# Substitutions in a minibinder against an IraD/Gp25-like protein

The target is an IraD/Gp25-like domain-containing protein from Pseudomonadota.

Target sequence: MPASVGINRQVGRPLTGWEHVEQSIAVILTTPIGSRVMRREFGSEVPALIDRPMTNRVILAVYAATANALRRWEPRFRLTRCQLQQASLTGELSIALFGTYYPSGHLGDFTPDRSEMTSVVSLGRAA

Starting binder sequence: DREIEEAFKGAKVVEVGNIALIITPDGDAYVYAHDEKGNEALQFIPDYAKKSVEEVAKIIAAFAKYVREGKVDEDKSADELLNVPLN

The predicted pose of the binder on its target:
Amino acid sequence: MPASVGINRQVGRPLTGWEHVEQSIAVILTTPIGSRVMRREFGSEVPALIDRPMTNRVILAVYAATANALRRWEPRFRLTRCQLQQASLTGELSIALFGTYYPSGHLGDFTPDRSEMTSVVSLGRAA
Amino acid sequence: DREIEEAFKGAKVVEVGNIALIITPDGDAYVYAHDEKGNEALQFIPDYAKKSVEEVAKIIAAFAKYVREGKVDEDKSADELLNVPLN
């Protein structure tokens, strides 16, 4: 049995363990802190940061916010590397995430899956 | 700036030139590197507090070299970076 199972919003079928973690990562990184009434600490500073010009200091802050939010809210994924990517034509910003998947990390069991996992999360564009 | 301060969440940040080291309270760290061509990336350093200065320096140097060479797409961990020749 996978360590966790979620529901894919689009089709209603169960998400696998890793697919559930991917969805969680995307939600964490795209939810502004303070935007949820019942969980005001949930999310990351990333949405607020990407509205600013992408200077090296802002980019550093985006990376730190990503690492900190995932450490706090997604124990099944340990970030090992990331890279911010921007589409030249649209200006769409995304972040490539590389890390270790711990199927039972939410239970304190850090027995890893052997494969390094990769996910790419769209962050949108500056308004 | 509060948003930048919150992004670091009390971590210690040491910046030298095009490299930044973000040391987290739990004993891990991240290295950020960039160059003038716009290449940049972040790399996790597990168990930073237990690594020697020499090991950390090798990880940082190898990572900075990979960023300058545009090789950040390669899947290398901090431990694998310790084994990269620096010339």
């Amino acid at each position: 049995m996978p360590a966790s199972v979620g529901i894919n919003r689009q089709v209603g079928r169960p998400l696998t363990g890793w697919e559930h973690v991917e969805q969680s990562i995307a939600v964490i990184l795209t939810t502004p802190i303070g935007s949820r009434v019942m969980r005001r600490e949930f999310g990351s500073e990333v949405p607020a940061l990407i509205d600013r010009p992408m200077t090296n200091r802002v980019i550093l802050a985006v990376y730190a916010a990503t690492a900190n939010a995932l450490r706090r809210w997604e124990p099944r994924f340990r970030l090992t590397r990331c890279q911010l990517q921007q589409a030249s034509l649209t200006g769409e910003l995304s972040i490539a995430l590389f890390g270790t998947y711990y199927p039972s990390g939410h239970l304190g069991d850090f027995t890893p899956d052997r494969s390094e996992m990769t996910s790419v999360v769209s962050l949108g564009r500056a308004a | 700036d509060r948003e930048i301060e919150e992004a670091f969440k009390g971590a210690k940040v040491v910046e030298v030139g095009n490299i930044a080291l973000i040391i987290t309270p739990d004993g891990d760290a991240y290295v950020y590197a960039h160059d003038e061509k716009g290449n940049e990336a972040l790399q996790f350093i597990p168990d930073y507090a237990k690594k020697s200065v020499e090991e950390v320096a090798k990880i940082i140097a190898a990572f900075a070299k990979y960023v300058r060479e545009g090789k950040v797409d390669e899947d290398k961990s901090a431990d694998e970076l310790l084994n990269v020749p620096l010339n």

Every complex described here is a computed model, so the binding outcomes are predictions rather than measurements.

## The binder's strands

Trial 1 combines V13->F/Q43->W. In the starting binder, V13 on strand 1 only grazes target L60, while Q43 on strand 4 hydrogen-bonds to the backbone of target T80. Predicted affinity is lower. The variant cannot be placed reliably on the target, so there are no contacts to show which larger side chain is responsible.

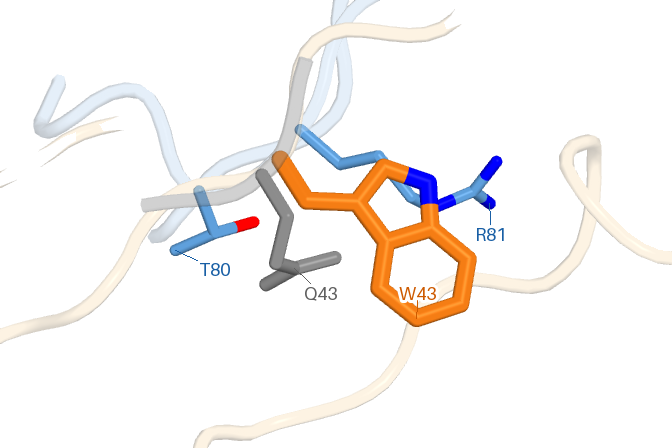
Q43->W near target T80 and R81, overlaid on the starting pose, with the old side chain gray, the new one orange and target residues blue. Throughout, dashed lines are the polar contacts of just the one model drawn; only those that persist from model to model count as bonds in the text.

Trial 2 makes E40->H on strand 4, where the glutamate lies against target Y63 and hydrogen-bonds to it. Computed binding goes up sharply, and this variant becomes the running best. The histidine keeps both interactions, adds packing against target I59 and L84, and makes hydrogen bonds from its backbone to target Y63 and Q83. A ring that can both pack and hydrogen-bond probably suits this largely hydrophobic patch better than a carboxylate does.

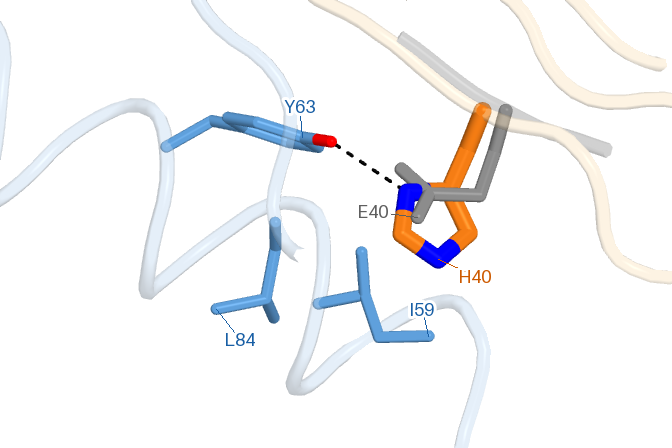
E40->H with target I59, Y63 and L84.

In trial 3, A20->F replaces a strand 2 alanine that rests on target L60. The modelled interaction gets weaker. Phenylalanine touches the same leucine, but binder E15 loses its contact there, and binder I22 parts from target A64. The ring seems to crowd its neighbors without finding a new partner.

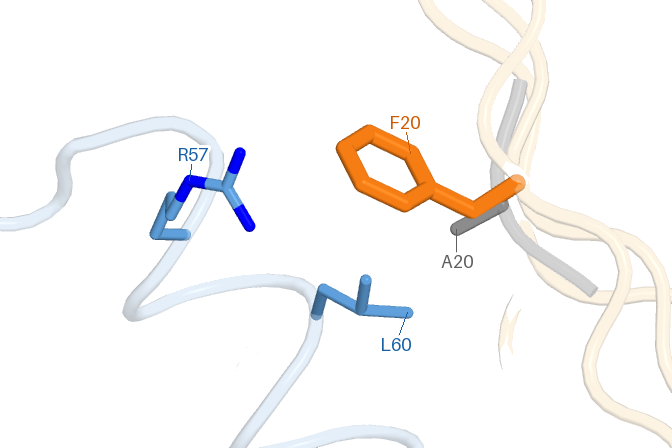
A20->F beside target R57 and L60.

Trial 4 tests E15->V/Q43->D. E15 on strand 1 forms a salt bridge with target R57 and touches L60, while binder Q43 hydrogen-bonds to target R81 and the T80 backbone. The pair is expected to reduce affinity. Both new side chains only skim the target, perhaps because they are too short, though their effects cannot be separated.

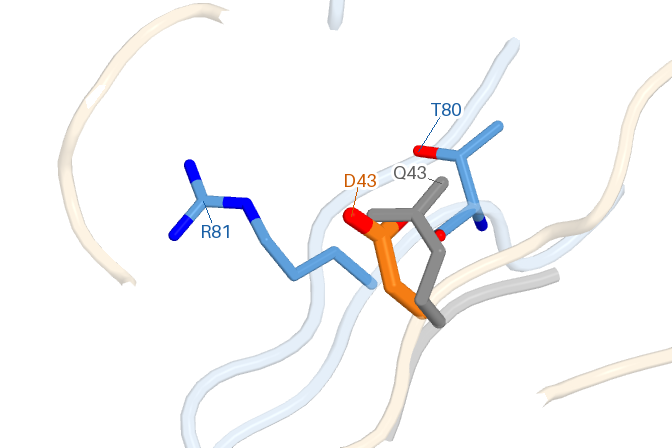
Q43->D beside target T80 and R81.

## The first helix and the sheet

Trial 5 brings together E6->L/Y30->L. E6 on helix 1 sits against the like-charged target E45, and binder Y30 on strand 3 covers target A67. Computed binding goes down. L6 hardly reaches target E45, binder L30 still meets target A67, and binder F8 comes away from target L60 and A61. That lost packing may outweigh any relief of charge repulsion.

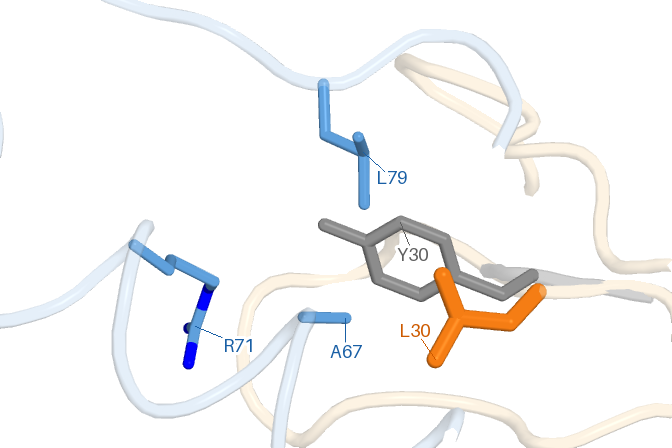
Y30->L with target A67, R71 and L79.

Trial 6 is L42->A on strand 4. The leucine nestles against target Y63 and C82, and its backbone pairs with that of C82. Predicted affinity is much lower. Alanine preserves the backbone hydrogen bond and a contact with target Y63, but no longer packs against C82. Strand pairing here evidently needs the support of a substantial hydrophobic side chain.

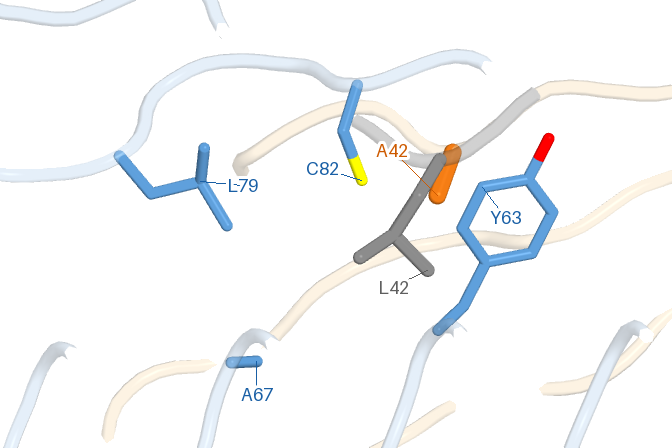
L42->A among target Y63, A67, L79 and C82.

For trial 7 the substitutions are E3->D/Y32->D. E3 on helix 1 forms a salt bridge with target R52, and binder Y32 on strand 3 spans target I59, L60 and Y63. The modelled interaction weakens. D3 trades the bridge for contact with target L49, while binder D32 loses target I59. Putting a charge on that hydrophobic surface is a plausible cost, although this trial does not isolate it.

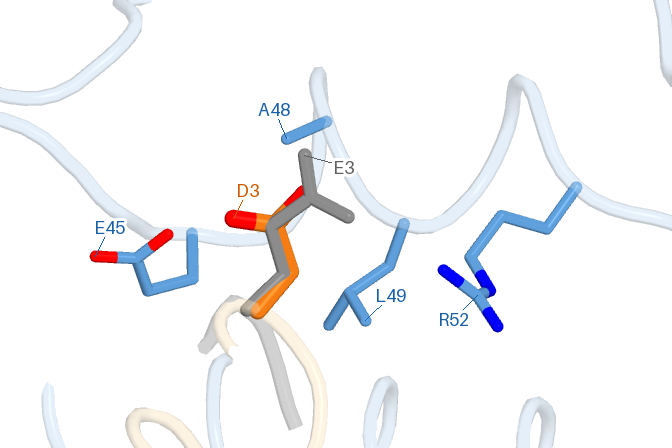
E3->D near target E45, A48, L49 and R52.

Trial 8 changes the same partner of target R52 on its own, with E3->R. Predicted affinity is about the same, and the running best keeps E3. The arginine bridges to target E45 instead and leans on A48, so one ion pair appears to stand in for another.

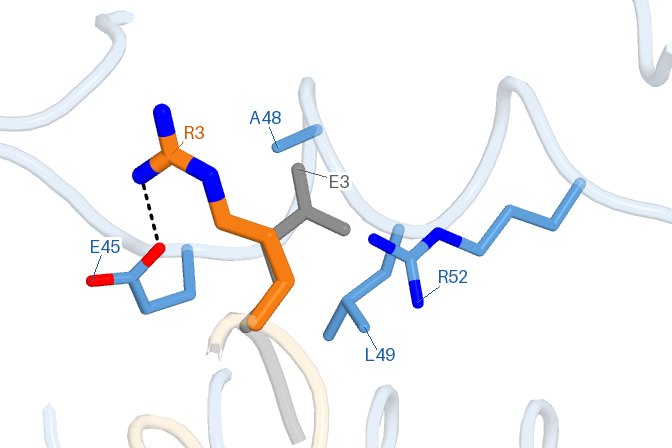
E3->R near target E45, A48, L49 and R52.

## The loops and the strands around them

Trial 9 pairs E15->L/D73->P. The strand 1 glutamate engages target R57 and L60, whereas binder D73, in a loop, only brushes target F98. Computed binding goes down steeply. The leucine loses target R57 and scarcely meets L60, and the proline makes only glancing contact with target R81. Either the loss of a polar partner for target R57 or a loop constrained by proline could contribute.

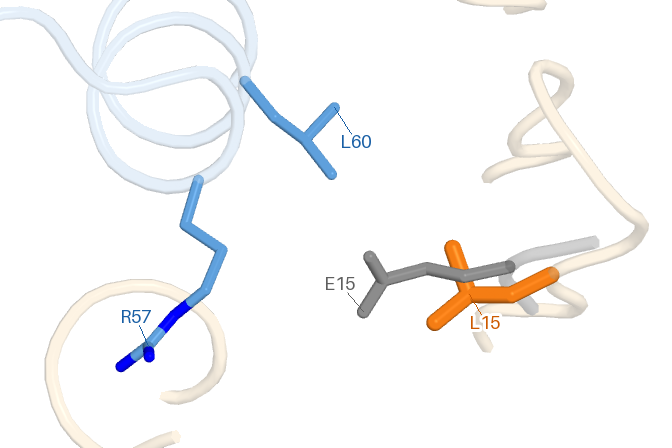
E15->L beside target R57 and L60.

Trial 10 introduces T24->E/D75->V. T24 on strand 2 just reaches target R71, and the binder's loop residue D75 lies against target E116, another acid. Predicted affinity is higher, and both substitutions join H40 in the running best. E24 lies along target R71 and forms salt bridges with it and R78, while binder V75 has no persistent contact. The gain could come from the longer reach at position 24, the removal of repulsion at 75, or both.

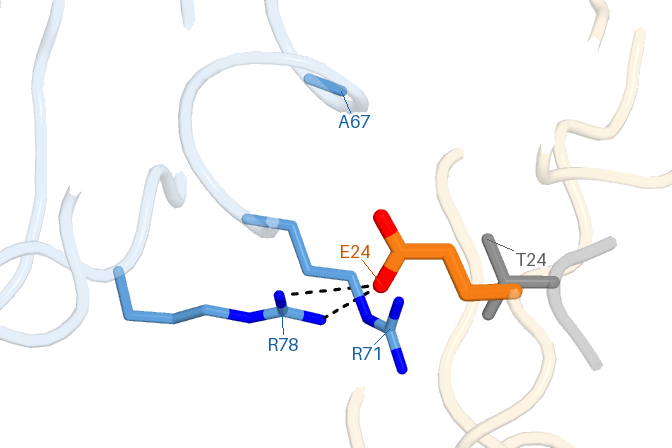
T24->E with target A67, R71 and R78.

In trial 11, G10->Q gives a side chain to a loop glycine that is marginally in contact with target N68. Computed binding is essentially unchanged, so G10 stays. The glutamine packs against target N68 and its backbone hydrogen-bonds to R71. However, binder K9 loses its backbone bond to target N68 and binder E24 its bridge to target R78, which may cancel the gains.

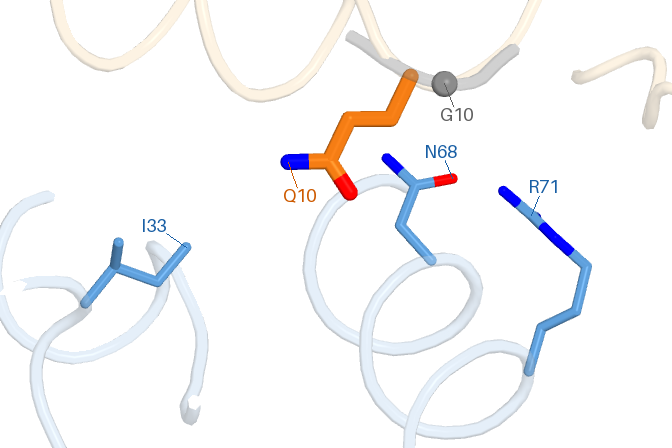
G10->Q with target I33, N68 and R71.

Trial 12 makes E15->R/F44->L. E15 still bridges to target R57, and binder F44 on strand 4 lies over target R78 and T80, pairing with the T80 backbone. The modelled interaction holds about level, and neither change is kept. Leucine reproduces the phenylalanine's contacts, and the new arginine still touches target L60 despite facing the like-charged R57. Unless the two changes offset each other, neither the ring nor the salt bridge seems essential.

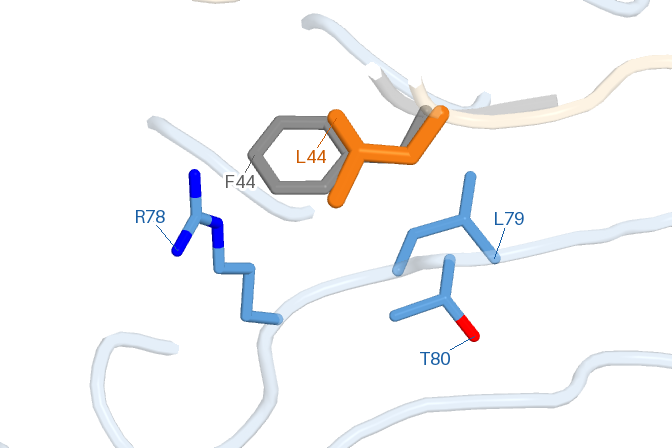
F44->L along target R78, L79 and T80.

Trial 13 applies E15->Q alone, at the same contact with target R57 and L60. Predicted affinity hardly moves, and E15 remains. Glutamine hydrogen-bonds to target R57 and retains the L60 packing. Taken with the other variants here, this suggests that a long side chain with a polar tip matters more than negative charge.

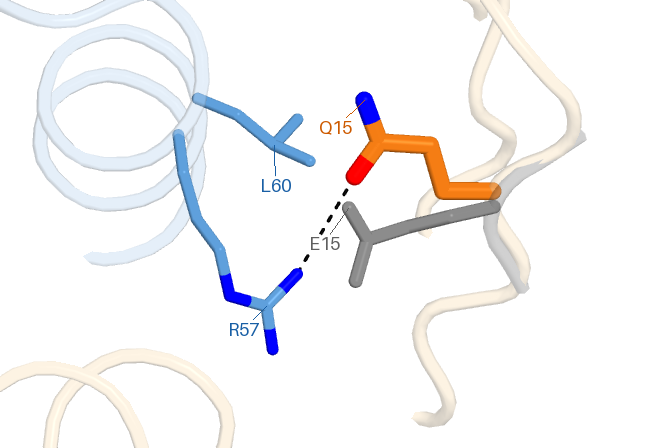
E15->Q beside target R57 and L60.

## The sheet against the target helix from N56 to R71

Trial 14 tests E24->D/V72->A. E24 on strand 2 bridges to target R71 and R78, while the binder's loop residue V72 lightly touches target R81 and Q83. Computed binding shows little change, and the running best stands. Aspartate holds target R71 but not R78, and the alanine has no lasting contact. The second bridge therefore looks dispensable.

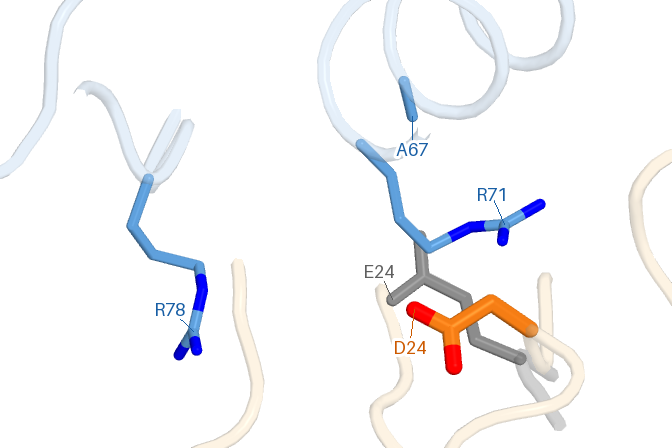
E24->D with target A67, R71 and R78.

Trial 15 combines E24->Y/Q43->L, replacing that same bridging glutamate and the strand 4 glutamine bonded to the backbone of target T80. The pair is expected to enhance affinity, and both are carried forward. Tyrosine packs against target N68 and R71 and hydrogen-bonds to N68, while the leucine only grazes target T80 and R81. Binder Y32 also regains contact with target I59. The new ring's packing may more than repay the lost salt bridges, but neither substitution can be credited alone.

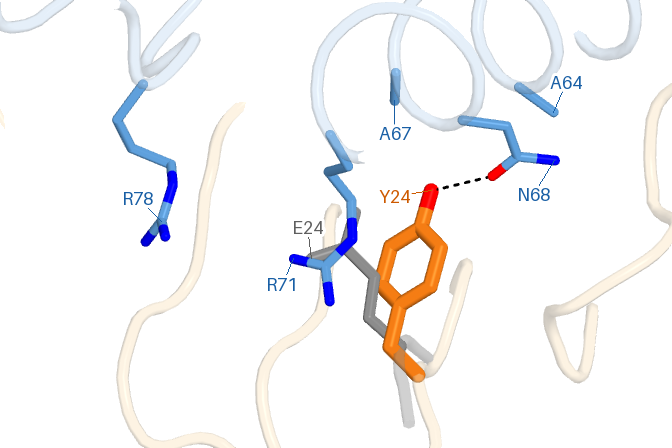
E24->Y among target A64, A67, N68, R71 and R78.

Trial 16 alters strand 3 with Y32->F/H34->R. Y32 covers target I59, L60 and Y63 and hydrogen-bonds to the N56 backbone, while binder H34 touches and hydrogen-bonds to target N56. Predicted affinity is lower. Phenylalanine keeps the packing but lacks the hydroxyl for the hydrogen bond, and arginine maintains the histidine's contacts. The missing hydroxyl is a likely cost, though the more flexible arginine may also contribute.

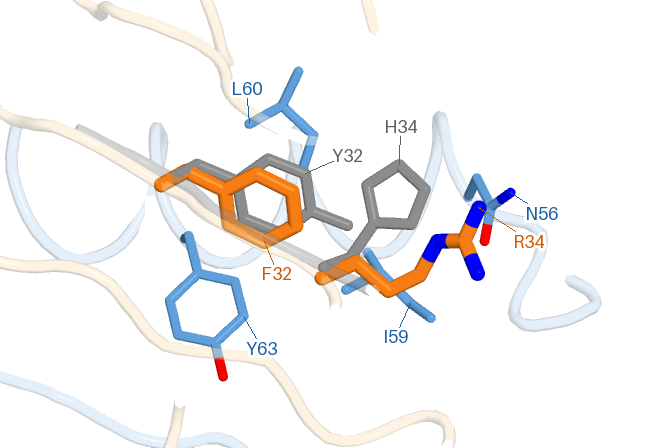
Y32->F/H34->R with target N56, I59, L60 and Y63.

## The interface as a whole

The best design overall comes from trial 15 and carries T24->Y/E40->H/Q43->L/D75->V. Its predicted affinity is much higher than that of the start, and its interface is modelled with confidence.

Final binder sequence: DREIEEAFKGAKVVEVGNIALIIYPDGDAYVYAHDEKGNHALLFIPDYAKKSVEEVAKIIAAFAKYVREGKVDEVKSADELLNVPLN

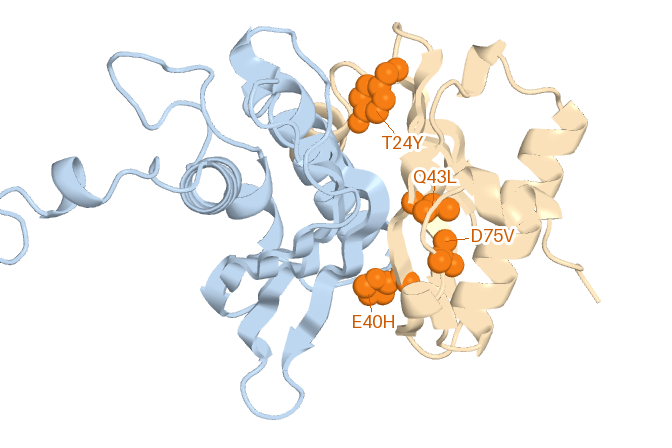
The final complex, with the target pale blue, the binder pale orange and the side chains that differ from the start as orange spheres.

The predictions favor a binder whose strand 4 pairs with the target backbone at T80 and C82, while its sheet and first helix cover the target helix around L60 and Y63. The clearest preferences are for histidine over glutamate at binder position 40, leucine over alanine at 42, and a small residue at 20. Paired substitutions point more tentatively to tyrosines at 24, 30 and 32, a long polar side chain at 15, and an uncharged residue at 75. Position 3 accepts glutamate or arginine, and 44 appears to accept phenylalanine or leucine.

The models argue against crowding target L60, trimming the packing at target C82, or placing an acid on the hydrophobic patch around target I59 and Y63. Individual salt bridges seem largely exchangeable, and computed binding appears to depend more on side chains that fit the surface closely, especially rings that also supply a hydrogen bond.